User: How does a small helical binder hold on to a long, helical surface where greasy patches alternate with charged side chains? The target is a DUF4398 domain-containing protein from Gammaproteobacteria.

Target: MSRKSPGSLIAMICLLSACGQAAAPPGPEMARLQQSVLQKQEELLQIHLDLDSAALEIAEAEQMAQSGNCSGAEFHAAESYRMLRKADDSILELGTELQALFNLDSGRSGRK

Starting 63-residue minibinder: LLEAQKKQHKLLLKTLEKAAELATNSSLDSEERAELAKEIKEMIEEVKETQAKFFEENINKLQ

Folding the sequences together gives this model.
């Protein structure tokens, strides 16, 4: 029973985002907010995938350094740098998008 | 929110700096490269944790 692949983080995030469950579906405004939250969760997942890939490249660089393969270590560090740069751009973009979403909520109250 | 975003960005910029050093500093020996790589891995995990916490806190405010 519990041997299913429960590790779909995306499915789990989607379920959590729908925590406003009643018998009736949410209204149009709540549905748009829930969709925005799901979009941002997907972006966070992509950021973490890029960071994980960067960590794997650094682990490869470490192995090559320990083997005396200095140019291999440099190559994989450069690959990690590129992935970290991509993640940095995505993190800044996600932060801006969250601020915009937060400002819209605060704009209704005028508290920023 | 802005302060947390600045902290995340500084940590990631520091991580990028160290990755660039590992990629370009030909004077590092094997032990120095391995230590720097280990440091970078630890910083990446800290970035992941900080980003996840930042996101969760902001989503909770919307609800």
């Amino acid at each position: 029973m519990s041997r299913k692949s429960p590790g779909s983080l995306i499915a789990m995030i989607c379920l959590l985002s729908a925590c406003g469950q009643a018998a009736a579906p949410p209204g149009p405004e709540m549905a748009r907010l829930q969709q925005s939250v799901l979009q941002k969760q997907e972006e966070l997942l992509q950021i973490h995938l890029d960071l994980d890939s960067a960590a794997l490249e650094i682990a490869e660089a470490e192995q090559m350094a320990q083997s005396g393969n200095c140019s291999g270590a440099e190559f994989h560090a450069a690959e990690s740098y590129r992935m970290l740069r991509k993640a940095d751009d995505s993190i800044l973009e996600l932060g801006t998008e969250l601020q915009a979403l937060f400002n819209l909520d605060s704009g209704r109250s005028g508290r920023k | 929110l802005l302060e947390a975003q600045k902290k995340q960005h500084k940590l990631l910029l520091k991580t990028l700096e160290k990755a660039a050093e590992l990629a370009t500093n030909s004077s590092l020996d094997s032990e120095e490269r391995a230590e720097l790589a280990k440091e970078i891995k630890e910083m990446i995990e800290e970035v992941k944790e900080t980003q996840a916490k930042f996101f969760e806190e902001n989503i909770n405010k919307l609800q």

Advisor: It has to cover the nonpolar patches while accommodating the charges between them. The starting design lays two helices along the site, the first across target Y81 to G95, the second running from around E62 past H48 to F102. All structures and binding changes here are computed by a model, and none is measured.

User: What does Q5R+K48F do to the binder?

Advisor: It brings a large predicted loss. Binder Q5, in the first helix, lay against target G95, while K48, in the second, touched H48 and L51 and formed a salt bridge with D52. Phenylalanine cannot make that bridge, but the variant has no reliable placement, and neither edit can be singled out.

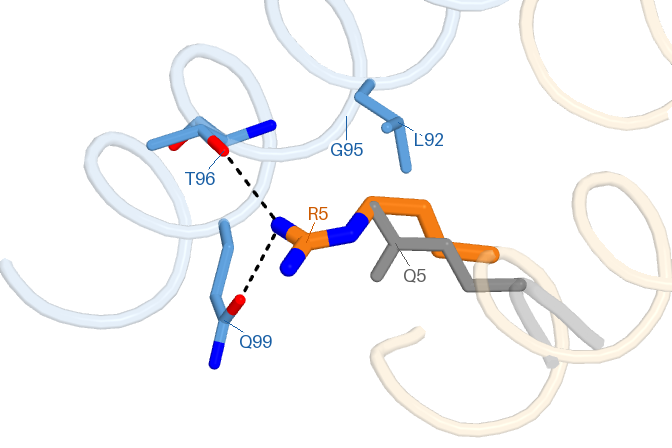
Q5R near target G95 and Q99, with the old side chain gray, the new one orange and target residues blue. Each close-up shows one of several predicted models, with close polar atoms joined by dashes; the discussion ignores those that don't recur across predictions.

User: And A19G+L62M?

Advisor: The pair ranks far lower. Binder A19 rested on target Y81, which glycine only grazes. Near the binder's end, methionine keeps target F102 and reaches V37 but gives up leucine's contacts with L101 and D105. Lost packing or glycine's poor helix propensity could be responsible.

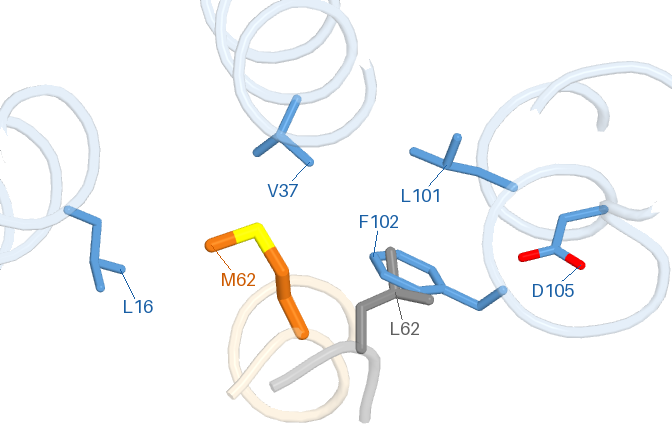
L62M beside target V37, L101, F102 and D105.

User: What about H9W in the first helix?

Advisor: It is predicted to bind worse. Tryptophan still meets target L92 but loses histidine's hydrogen bond to D88, suggesting that this polar link is worth more than a bigger ring. Binder L62 also slips off target L101.

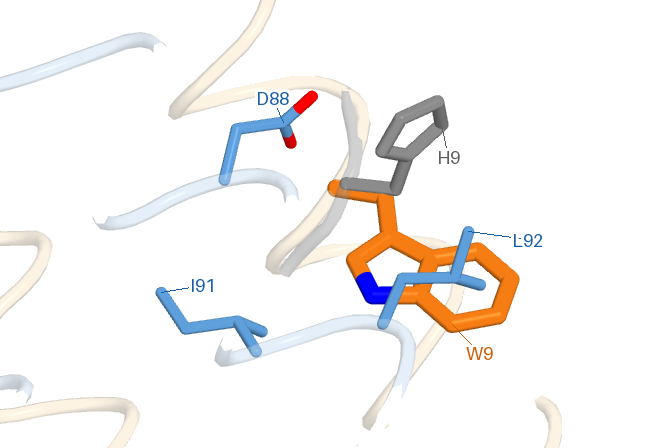
H9W with target D88, I91 and L92.

User: How does L22M+R33D fare?

Advisor: It is predicted to be strongly deleterious. Binder L22 touched target A77, and R33 lay along A65 and C70, pairing with E74. Aspartate would put a negative charge near that glutamate, a plausible cause, although the new arrangement is uncertain and L22M may contribute.

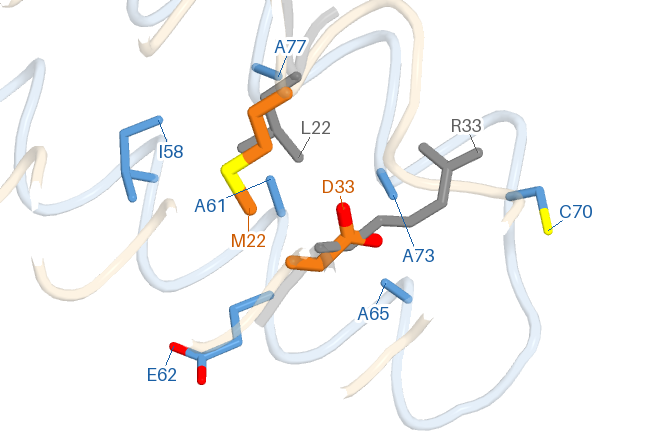
L22M+R33D near target A65, C70 and A77.

User: What happens with F55L in the second helix?

Advisor: The design ranks lower. Phenylalanine nestled among target K40, Q41, L44, L94 and L98, whereas leucine reaches only L44. Nearby, binder Q51 loses target L44 and I59 loses V37. The smaller side chain probably underfills this hollow.

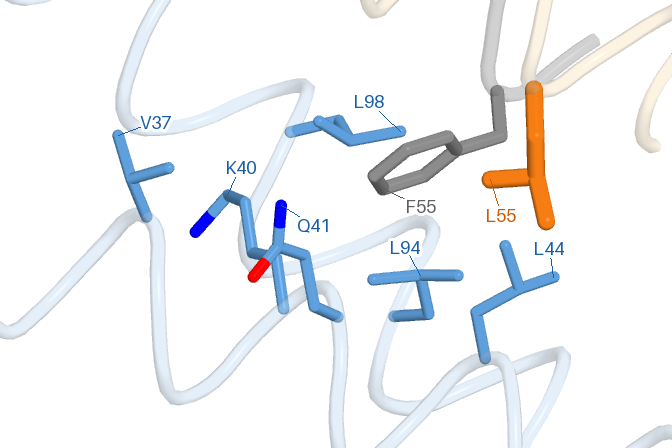
F55L among target K40, Q41, L44, L94 and L98.

User: And K41P+F55Y?

Advisor: Together they are predicted to destabilize the complex greatly, and the model cannot settle where the binder sits. Binder K41 covered target I58 and A59 and paired with E62. Proline could break the second helix there, while tyrosine adds a hydroxyl to F55's largely greasy surroundings. Either might do the damage.

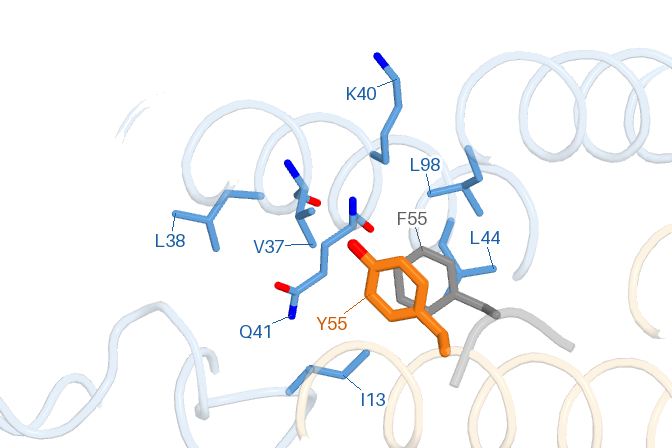
F55Y near target K40, Q41, L44 and L98.

User: What does L16I change?

Advisor: It is predicted to be neutral. In the first helix, isoleucine touches target Y81, L84, R85 and D88 just as leucine did, so the different branching seems tolerated. The starting design remains the best design so far.

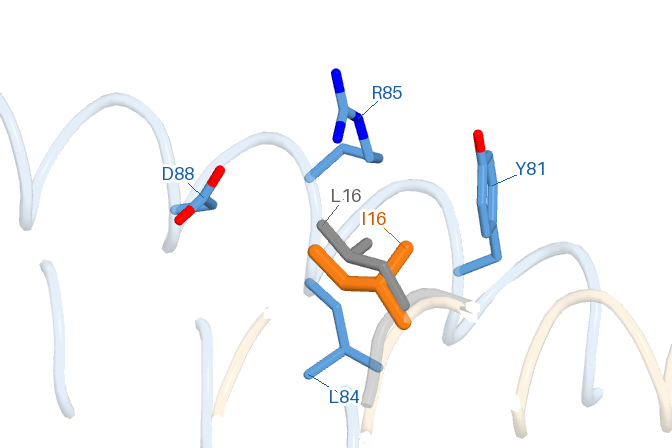
L16I against target Y81, L84, R85 and D88.

User: How about L12I+K41E?

Advisor: The ranking hardly moves, and neither edit is kept. Binder I12 retains target D88 and adds A87. E41 still covers target I58 and A59, but faces E62 with a like charge. The lost salt bridge may matter little, or new contacts, including binder N58 with target F102, may compensate.

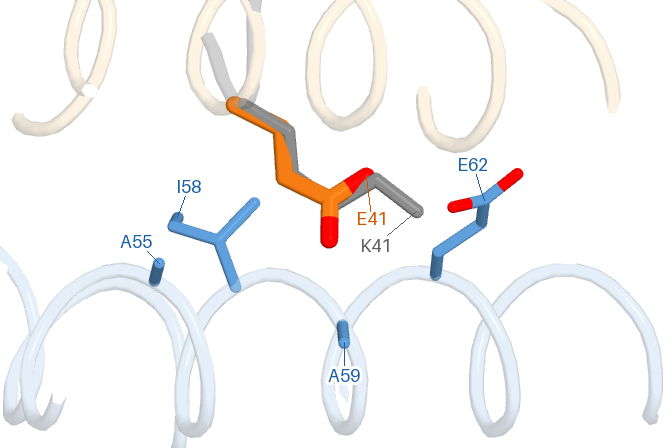
K41E near target I58, A59 and E62.

User: And L16Y?

Advisor: It is predicted to bind much worse. Tyrosine has the same target neighbors as leucine, Y81, L84, R85 and D88, though distant binder L62 loses target L101. These contacts hardly explain so large a drop; perhaps the rigid ring fits awkwardly.

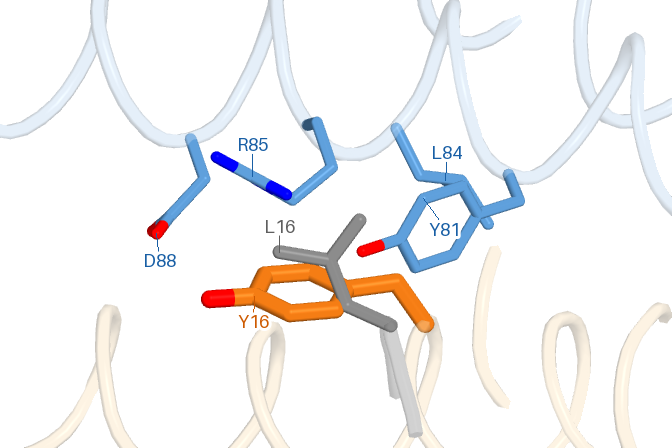
L16Y against target Y81, L84, R85 and D88.

User: What comes of K48H?

Advisor: A predicted loss. Histidine touches target H48 and L51 and hydrogen-bonds to H48, but the salt bridge to D52 disappears. Farther away, binder S30 and R33 let go of target A65. Lysine's reach and charge probably help seat the second helix.

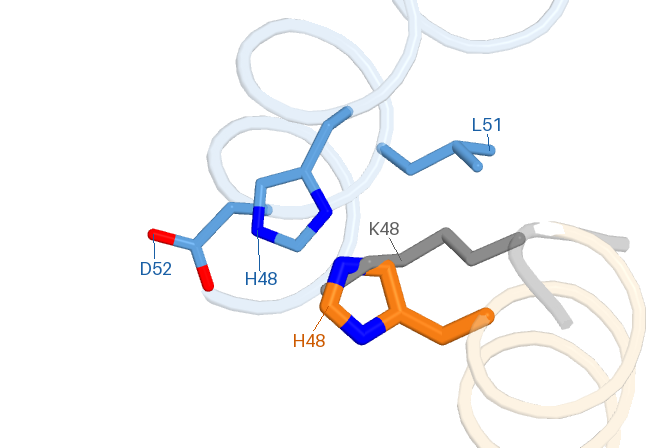
K48H beside target H48, L51 and D52.

User: What about L12S+A52S?

Advisor: This is a predicted gain, and the pair becomes the best design so far. Binder L12 merely leaned on target D88, whereas serine hydrogen-bonds to it. In the second helix, A52 only brushed target H48, and S52 hydrogen-bonds there. Small hydroxyl groups seem to suit these polar partners, though the trial cannot divide the credit.

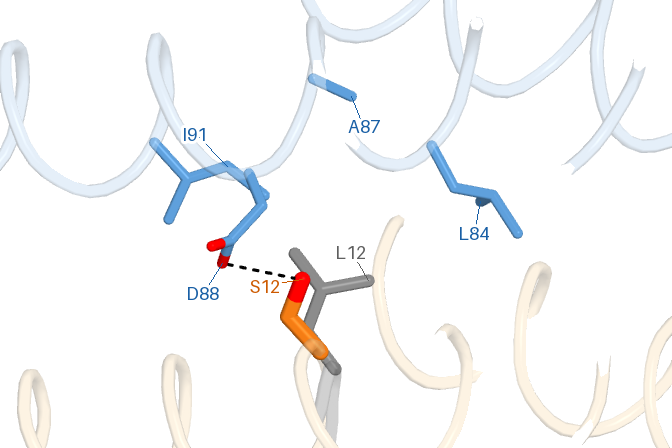
L12S near target L84, A87, D88 and I91.

User: And adding L1M?

Advisor: It ranks higher and is carried forward. In the best design so far, L1 at the binder's tip touched target Q99 and F102, yet methionine has no lasting contact with the target. The contacts do not explain the gain.

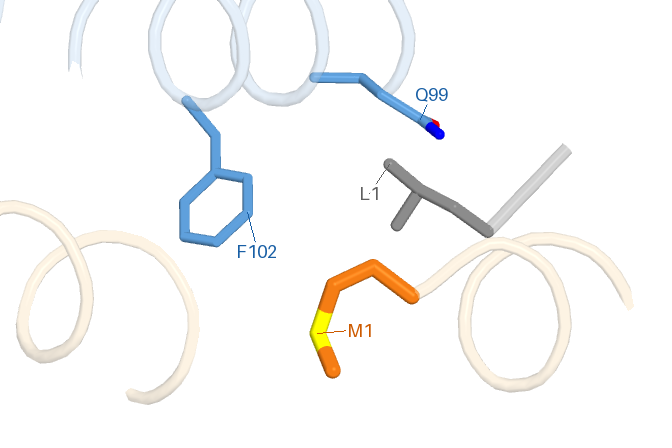
L1M near target Q99 and F102.

User: What does A4G do?

Advisor: Predicted binding is essentially unchanged. Neither residue at this early position in the first helix consistently touches the target, so there is little interface to alter. A4 stays.

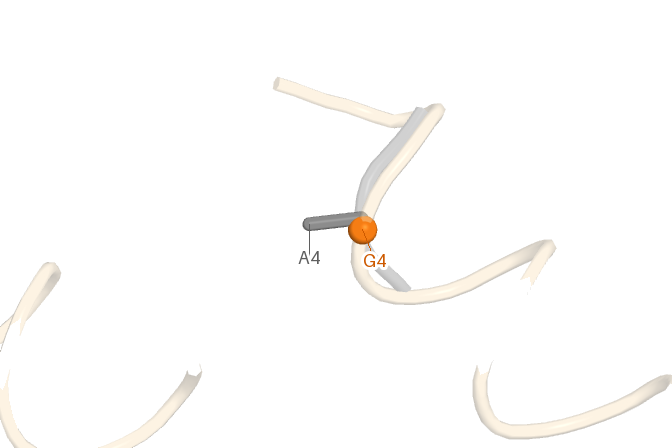
A4G, with no target residue close enough to draw.

User: How does Q5V+E56T compare?

Advisor: It ranks about level and is not adopted. Binder V5 lies on target G95 as glutamine did, and position 56 stays clear of the target with either residue. Binder Q8 loses target I91, at no evident net cost.

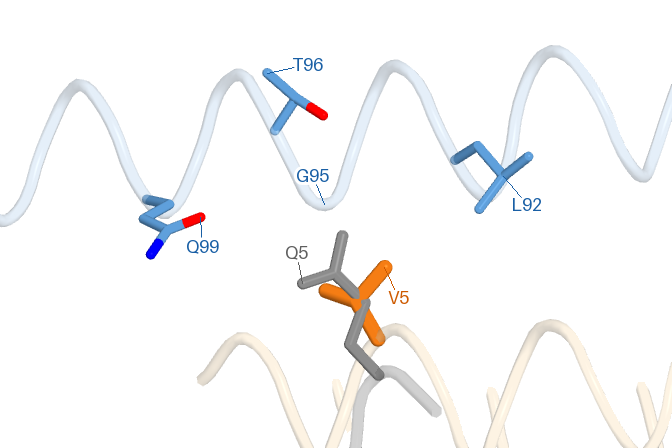
Q5V near target L92, G95, T96 and Q99.

User: And K41L?

Advisor: It is predicted to be neutral, so lysine stays. Leucine keeps target I58 and trades A59 for A55, giving up the salt bridge with E62. Nonpolar contact appears to serve about as well as charge here.

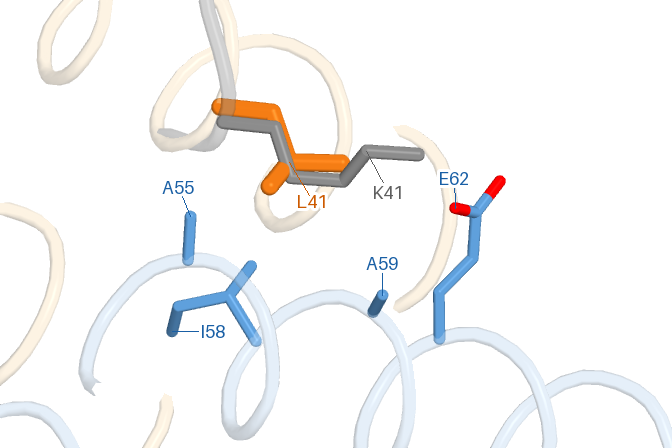
K41L with target A55, I58, A59 and E62.

User: What about K41V+K48I?

Advisor: The combination is predicted to be deleterious. Binder V41 retains only target I58, and I48 keeps H48 and L51, so the bridges to E62 and D52 are both gone. Earlier trials make D52 the likelier loss to matter, but these beta-branched residues could also weaken the helix.

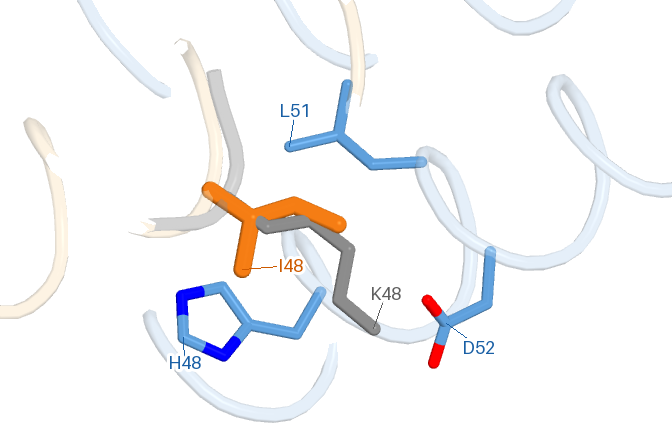
K48I beside target H48, L51 and D52.

User: And L16R?

Advisor: It makes no real difference to the ranking and is not kept. Arginine lies along target Y81, L84 and R85 and forms a salt bridge with D88, but brings its charge near R85. Attraction and repulsion may cancel, and its flexible chain may fit where tyrosine's ring struggles.

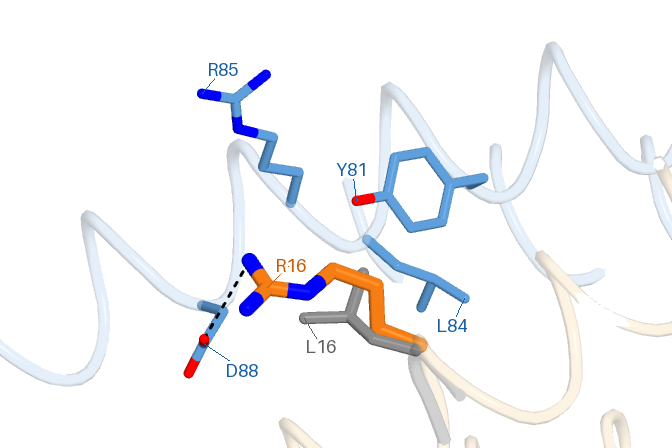
L16R among target Y81, L84, R85 and D88.

User: Which design comes out best overall?

Advisor: The one carrying L1M+L12S+A52S, which ranks above the start and has a confidently modelled interface. Binder S52 still hydrogen-bonds to target H48. S12 touches target D88, but its hydrogen bond is absent from this model, so that bond is less certain.

Final design: MLEAQKKQHKLSLKTLEKAAELATNSSLDSEERAELAKEIKEMIEEVKETQSKFFEENINKLQ

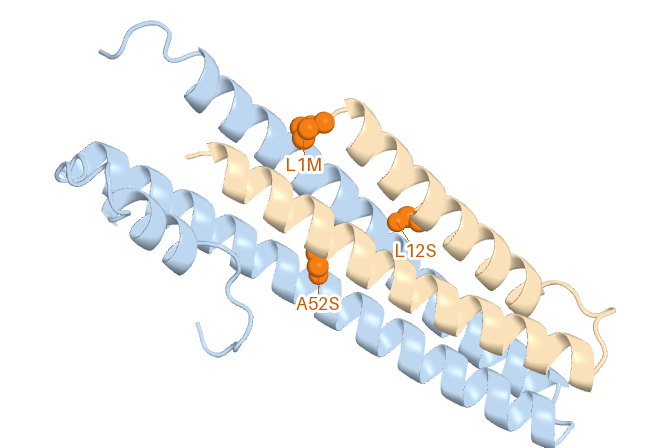
The whole final complex, with the target pale blue, the binder pale orange and side chains that differ from the start as orange spheres.

User: So what does this target want from a binder?

Advisor: The predictions favor phenylalanine at binder 55 to fill the hollow by target L44, L94 and L98, lysine at 48 to reach D52, and histidine at 9 to hydrogen-bond with D88. Position 16, against target Y81 and L84, accepts leucine, isoleucine or arginine, and 41 does about as well with leucine as with lysine.

Paired edits give weaker support for serines at binder 12 and 52, and for retaining A19 against target Y81, R33 by E74 and L62 against L101 and F102. Methionine is favored at position 1 for unclear reasons.

The predictions argue against tyrosine at binder 16, tryptophan at 9, leucine at 55 and giving up the charge at 48. Aspartate at 33 and proline at 41 are also suspect, though neither is tested alone.